# Fitting a minibinder to DNA-binding protein FE036_03250

The helical site on DNA-binding protein FE036_03250 poses a mixed chemical problem. Nonpolar side chains lie among glutamines and charged residues, so a binder has to cover oily surface while replacing the hydrogen bonds that polar groups would otherwise make with water.

Target sequence: MDEAEEIKRRMLQQMQQQLEEEQRQQAEQQIVAAQKKALLRHILTSEARGRLERIRMAKPEDAEYVENQLIHLYQLGRIREKLDDEKFKILLKHLMPKKRDIKIRRV

Starting minibinder, 78 residues: SDSDRRIEEHLRAAERALSPEDRAWLRARVREFRAGPNAREAIEAIRAHFERNPPPGAAVFSYSLNQLLIAMRQALAQ

In silico complex, binder last:
């Protein structure tokens, strides 16, 4: 009886701790997502962000790769002014490798 | 490991905004985390220290620090 009640109490404590940890992780992820969005607004003009959004709609993985590369370059100090759409298009050409160019030299 | 590589990457990003003293302090806390027995305490010490003593240039630092803390918590959960 007392042993069964102690087991139930420990199980309830473990469940509560797991729920609290999951809620903390979700809150942290929401904060980081908002911070990423704010950084991208600082790095890109509204027109360049529109282009990034069109990329996201076509290929979400490509958009995430581009976002991470932009923030990395910004942290390194290599982006010193906000990128307009023309500069962003040029940067995209360098960030997005083309598969066909890799296989040109067979012979 | 993948976990160590992610932690090191975010640590380097967070350090860019820090004085040499704060860089050394942060690295010491990450070493305590890697050693194991006080890993949760090291994570909380990092969070609390920079909440009380925010460095200049807050937006990029805050993002990089939160990424570091998340990577450390994820590695601890494995």
């Amino acid at each position: 009886m007392d042993e069964a009640e102690e087991i139930k109490r420990r199980m309830l404590q473990q469940m509560q701790q797991q729920l609290e940890e999951e809620q903390r992780q979700q809150a942290e992820q929401q904060i980081v997502a908002a911070q990423k969005k704010a950084l991208l607004r600082h790095i890109l003009t509204s027109e360049a962000r529109g282009r990034l959004e069109r990329i996201r709609m076509a290929k979400p993985e490509d958009a995430e790769y581009v976002e991470n590369q932009l923030i990395h370059l910004y942290q390194l100090g290599r982006i010193r002014e906000k990128l307009d759409d023309e500069k962003f298009k040029i940067l995209l050409k360098h960030l997005m490798p083309k598969k066909r160019d890799i296989k040109i030299r067979r012979v | 490991s993948d976990s160590d590589r992610r932690i090191e990457e975010h640590l380097r990003a967070a350090e860019r905004a820090l004085s040499p003293e704060d860089r050394a302090w942060l690295r010491a806390r990450v070493r305590e985390f890697r050693a194991g027995p006080n890993a949760r305490e090291a994570i909380e010490a990092i969070r609390a220290h920079f909440e009380r003593n925010p460095p200049p240039g807050a937006a990029v630092f805050s993002y990089s620090l939160n990424q570091l803390l998340i990577a450390m918590r994820q590695a601890l959960a494995q």

Nothing here comes from an experiment: both the structures and the effects on binding are a model's predictions. All mutations are in the binder, and each mutant is built from and compared with the best design so far.

## Mutant 1

Q: How does p.Val60Leu + p.Tyr63Gln, both in helix 4, compare with the start?

A: It ranks far worse. Binder Val60 originally rests against target Tyr74 and Gln75, while binder Tyr63 lies among target Val32, Gln35, Lys36, Leu39 and Ile71. The mutant cannot be placed reliably, and the effects of enlarging the valine and removing the ring are not separated here.

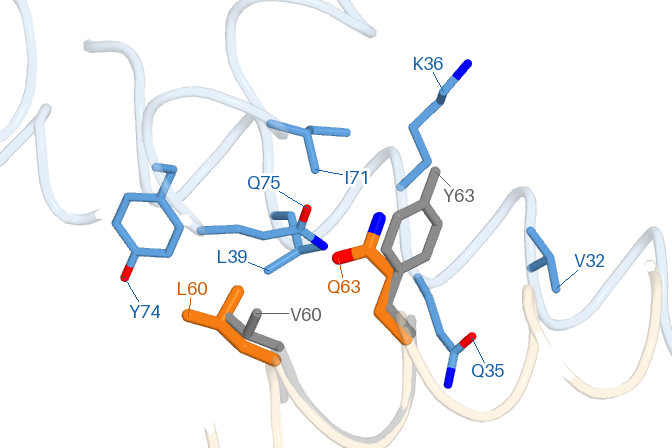
Close-up of p.Val60Leu + p.Tyr63Gln laid onto the earlier pose, with old side chains gray, new ones orange and target residues, including Leu39, Ile71 and Tyr74, blue. Here and below, any dashes link polar atoms that lie close in one sampled model; the description keeps to bonds found in a majority of the models.

## Mutant 2

Q: What follows from p.Glu44Asp + p.Ile70Ser, in helices 3 and 4?

A: The pair ranks worse, and its pose is uncertain. Binder Glu44 has no stable target contact, whereas Ile70 leans on target Glu28 and Val32. Trading that nonpolar bulk for a small hydroxyl is the likelier cause, though neither mutation is tested alone.

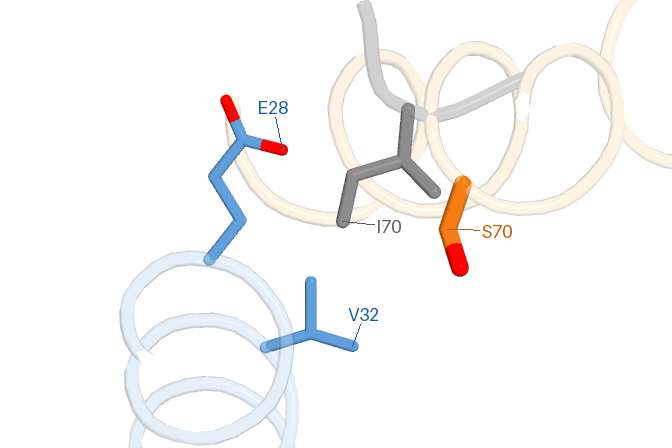
The p.Ile70Ser site with target Glu28 and Val32.

## Mutant 3

Q: How does exchanging rings through p.Tyr63His fare?

A: The calculation strongly disfavors it and finds no dependable pose. Histidine is smaller and more polar than tyrosine, so it probably cannot cover the surface formed by target Val32, Leu39 and Ile71.

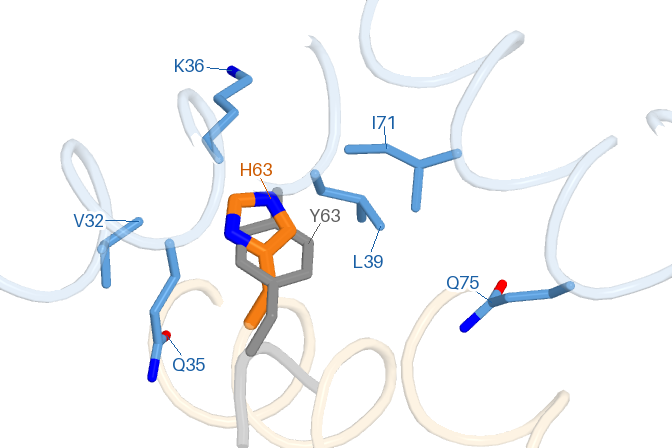
View of p.Tyr63His with target Val32, Leu39 and Ile71.

## Mutant 4

Q: What does p.Tyr63Gln do by itself?

A: This mutant ranks far worse, again without a reliable placement. A flexible amide seems a poor substitute for a broad aromatic face against target Val32, Leu39 and Ile71. This half of mutant 1 is enough for a large drop.

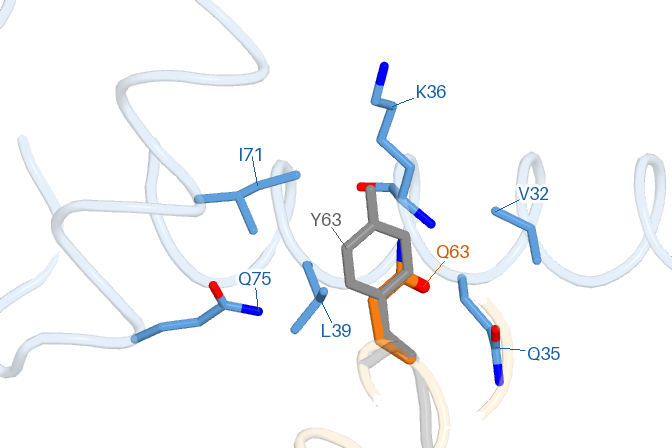
Overlay of p.Tyr63Gln on the earlier pose, with target Val32, Leu39 and Ile71.

## Mutant 5

Q: Where does p.Ser64Asn + p.Asn66Asp, in helix 4, rank?

A: About level with the start, which stays in place. Binder Ser64 hydrogen-bonds to target Gln75, which Asn64 only grazes. Binder Asp66 keeps the asparagine's contact with target Val32 and hydrogen bond to Gln35, although binder Ser62 loses its own bond to that glutamine. The lost bonds appear either minor or compensated.

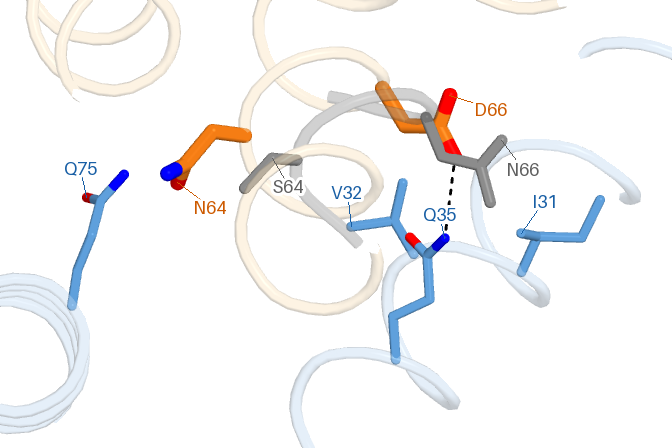
The p.Ser64Asn + p.Asn66Asp pair with target Val32, Gln35 and Gln75.

## Mutant 6

Q: What is the effect of p.Ser62Lys in helix 4?

A: It is disfavored by the calculation, leaving the pose in doubt. Binder Ser62 hydrogen-bonds to target Gln35. Since mutant 5 loses that bond without falling in rank, lysine's length or charge may be the greater problem.

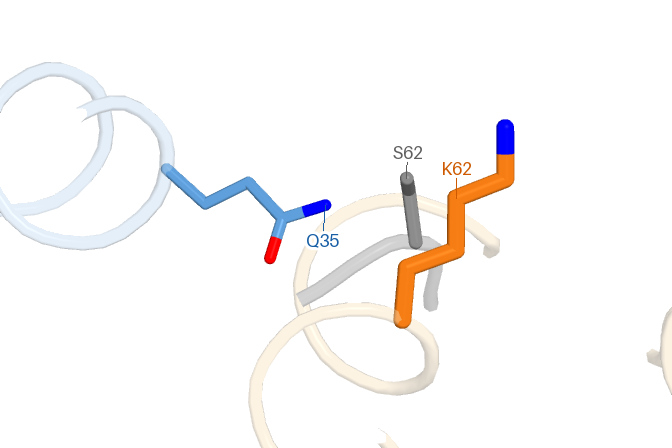
Close-up of p.Ser62Lys with target Gln35.

## Mutant 7

Q: How does the calculation treat p.Val60Ile + p.Asn66His?

A: It ranks the pair far worse and cannot settle on a pose. Both binder side chains grow, one facing target Tyr74 and Gln75, the other target Val32 and Gln35. Crowding is plausible at either position, but neither can be singled out.

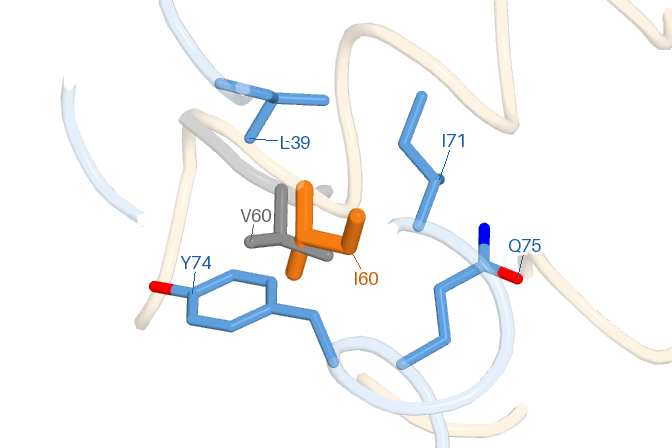
The p.Val60Ile site with target Leu39, Ile71, Tyr74 and Gln75.

## Mutant 8

Q: What happens with p.Ser64Trp?

A: It ranks better and becomes the best design so far. The serine's hydrogen bond to target Gln75 gives way to an indole ring lying against target Asn68 and Ile71, and binder Tyr63 gains a hydrogen bond to that asparagine. The wider covered surface and new bond probably outweigh what serine offers.

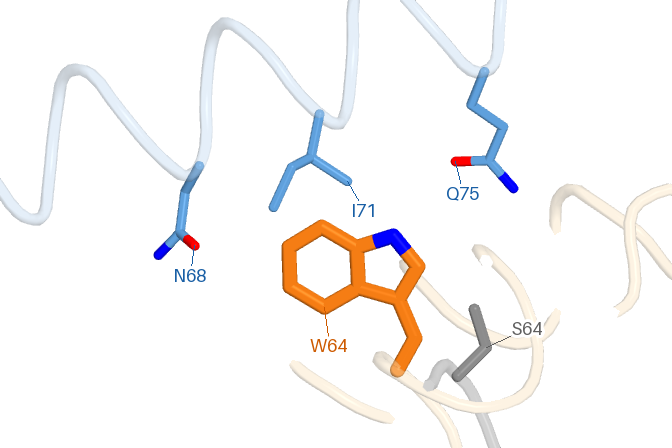
View of p.Ser64Trp with target Asn68, Ile71 and Gln75.

## Mutant 9

Q: How does p.Arg16Tyr + p.Trp64Tyr, in helices 1 and 4, compare?

A: The calculation favors it, and both mutations carry forward. Binder Arg16 touches target His72 and Gln75 and hydrogen-bonds to the histidine; Tyr16 instead rests on target Gln75 and Leu76. Binder Tyr64 keeps contact with target Ile71 and exchanges Asn68 for Gln75, while binder Tyr63 loses its bond to target Asn68. Rings around Gln75 may fit well, but neither mutation earns the credit alone.

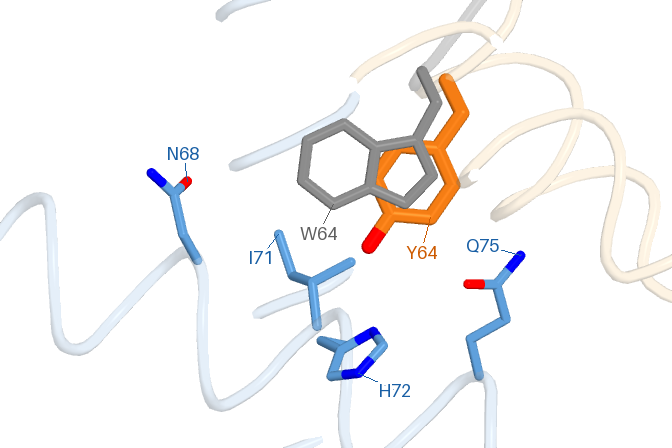
The p.Trp64Tyr site with target Asn68, Ile71, His72 and Gln75.

## Mutant 10

Q: What does p.Tyr16Asn do to the ranking?

A: The ranking is essentially unchanged, and Tyr16 stays. The binder's ring contact with target Gln75 and Leu76 is replaced by an amide that merely brushes His72 and Gln75. This suggests that the ring contributes little, despite its place at the interface.

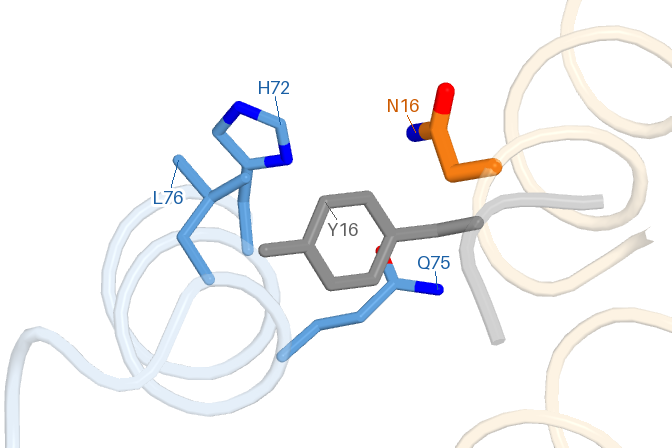
Close-up of p.Tyr16Asn with target His72, Gln75 and Leu76.

## Mutant 11

Q: How does p.Val60Glu fare?

A: It ranks far worse, with no trustworthy pose. Valine presents a compact hydrocarbon surface to target Tyr74 and Gln75. Glutamate is longer and charged, and would probably have to shed water there without a compensating positive partner.

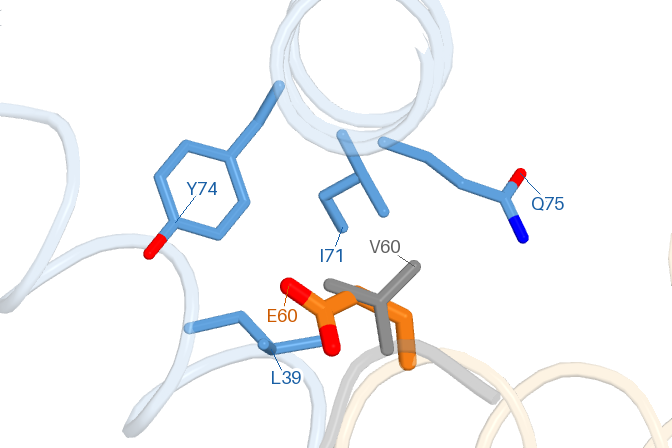
View of p.Val60Glu with target Leu39, Tyr74 and Gln75.

## Mutant 12

Q: What comes of p.Asn38Gly, in a binder loop?

A: It ranks about the same and is not kept. Neither side chain engages the target consistently, and the backbone freedom that glycine brings has no evident effect.

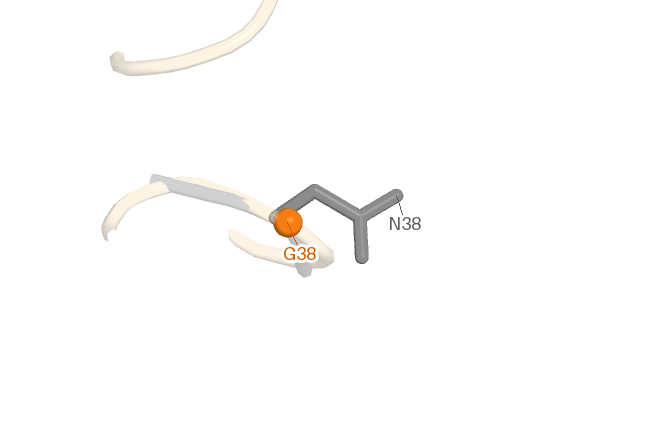
The p.Asn38Gly site, with no target residue near enough to draw.

## Mutant 13

Q: Where does p.Val60Leu rank on its own?

A: It ranks worse. Binder Leu60 retains valine's contacts with target Tyr74 and Gln75 and also reaches Leu39, so the contacts alone do not explain the drop. Valine's more compact shape may simply fit better.

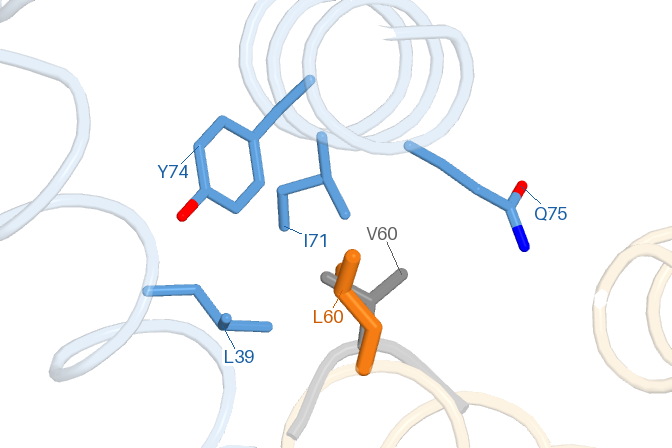
Close-up of p.Val60Leu with target Leu39, Tyr74 and Gln75.

## Mutant 14

Q: What is the result of p.Val60Thr + p.Tyr63Met?

A: The pair is strongly disfavored. Binder Thr60 keeps target Tyr74 and Gln75 and adds Leu39, but brings a hydroxyl into largely nonpolar surroundings. Binder Met63 holds target Gln35, Lys36, Leu39 and Ile71 while losing Val32. The added polarity, the missing ring or both could be responsible.

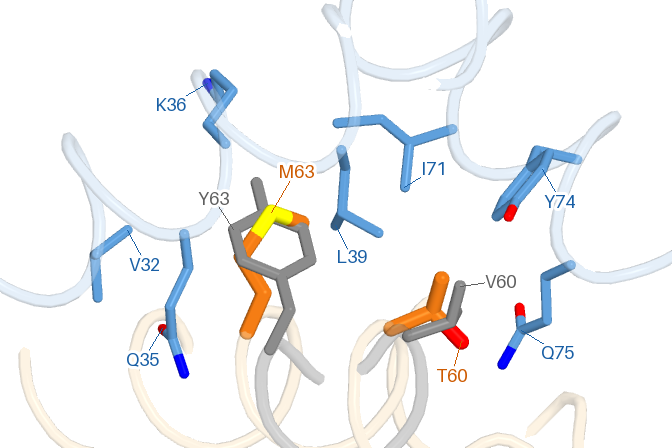
The p.Val60Thr + p.Tyr63Met pair with target Val32, Leu39, Ile71 and Tyr74.

## Mutant 15

Q: How does p.Ala59Gln, in helix 4, compare?

A: The calculation shows no real preference, so Ala59 remains. The alanine scarcely reaches target Leu39, whereas glutamine lies against it. That extra contact, made by a polar side chain, apparently adds little.

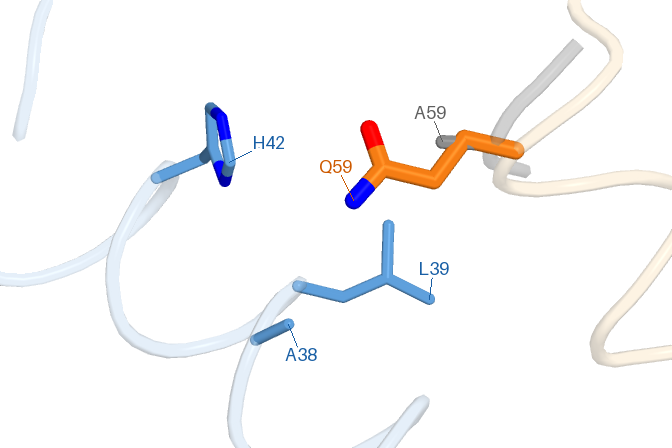
View of p.Ala59Gln with target Ala38, Leu39 and His42.

## Mutant 16

Q: What follows from p.Ala13Arg + p.Ala17Asp, both in helix 1?

A: This mutant ranks better, and both mutations are kept. Binder Arg13 preserves the alanine's backbone hydrogen bond to target Gln75, and also lies against and hydrogen-bonds to target His72. Binder Asp17 hydrogen-bonds to target Gln75, where Ala17 has no lasting contact. Reaching these polar partners probably helps, though each mutation's share is unknown.

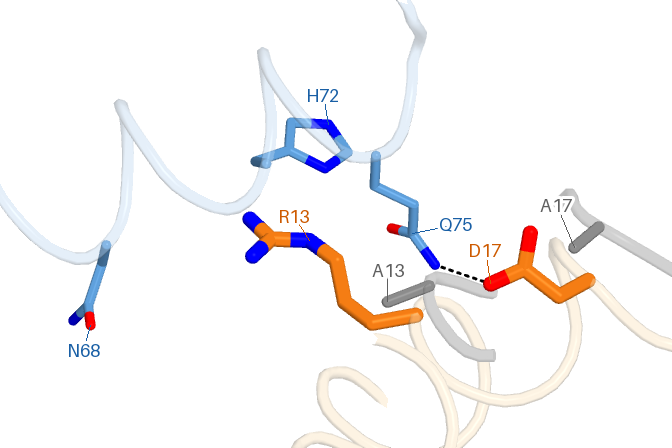
The p.Ala13Arg + p.Ala17Asp pair with target Asn68, His72 and Gln75.

## Mutant 17

Q: How does p.Arg47Asp + p.Tyr63Met, in helices 3 and 4, fare?

A: It ranks far worse and cannot be positioned with confidence. Binder Arg47 has no regular target contact, so losing the ring against target Val32, Leu39 and Ile71 is the likelier cause. The charge reversal could also disturb the binder itself.

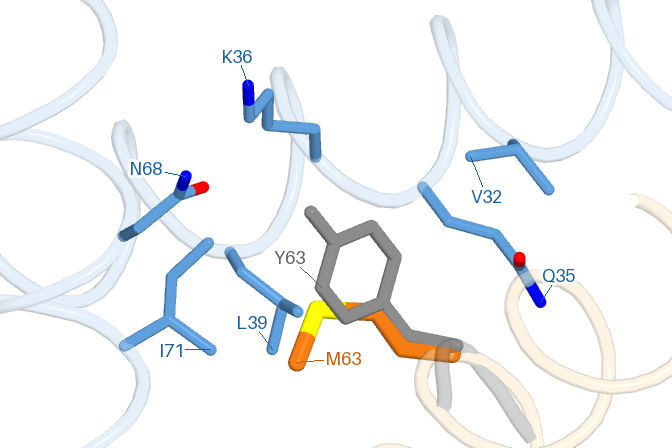
Overlay of p.Tyr63Met on the earlier pose, with target Val32, Leu39 and Ile71.

## The best design overall

Mutant 16 ranks far better than the start, and its interface is predicted with confidence. It differs from the start by p.Ala13Arg + p.Arg16Tyr + p.Ala17Asp + p.Ser64Tyr.

Final sequence: SDSDRRIEEHLRRAEYDLSPEDRAWLRARVREFRAGPNAREAIEAIRAHFERNPPPGAAVFSYYLNQLLIAMRQALAQ

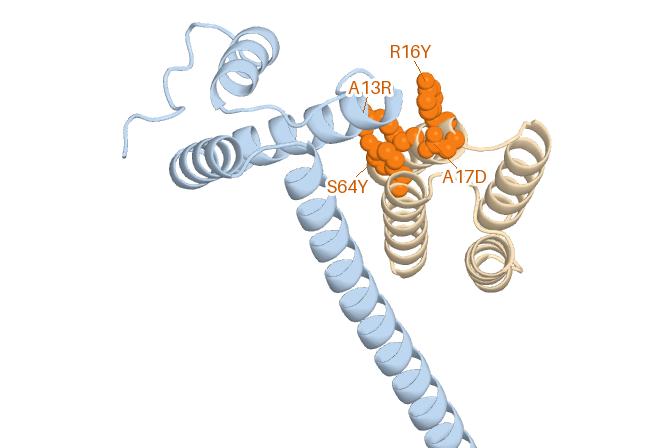
The whole final complex, with the target pale blue, the binder pale orange and side chains that differ from the start as orange spheres.

## What this target wants from a binder

The predictions favor an interface built on binder helix 4. Tyr63 spreads its ring across target Val32, Leu39 and Ile71, compact Val60 meets target Tyr74 and Gln75, and an aromatic side chain at binder position 64 covers target Ile71. Binder Ile70 adds nonpolar contact with target Val32, and binder Arg73 forms a salt bridge with target Glu28, though neither is tested alone.

Around this core, the favored design is largely polar. Small binder side chains at 62 and 66 hydrogen-bond to target Gln35, while binder Arg13 and Asp17, favored as a pair, reach target His72 and Gln75. Binder positions 16, 38 and 59 tolerate the alternatives tried.

The predictions argue against replacing Tyr63, putting a larger or charged side chain at 60, or placing lysine at 62, and less directly against shrinking Ile70. They favor matching shape and polarity at each position over simply adding contacts.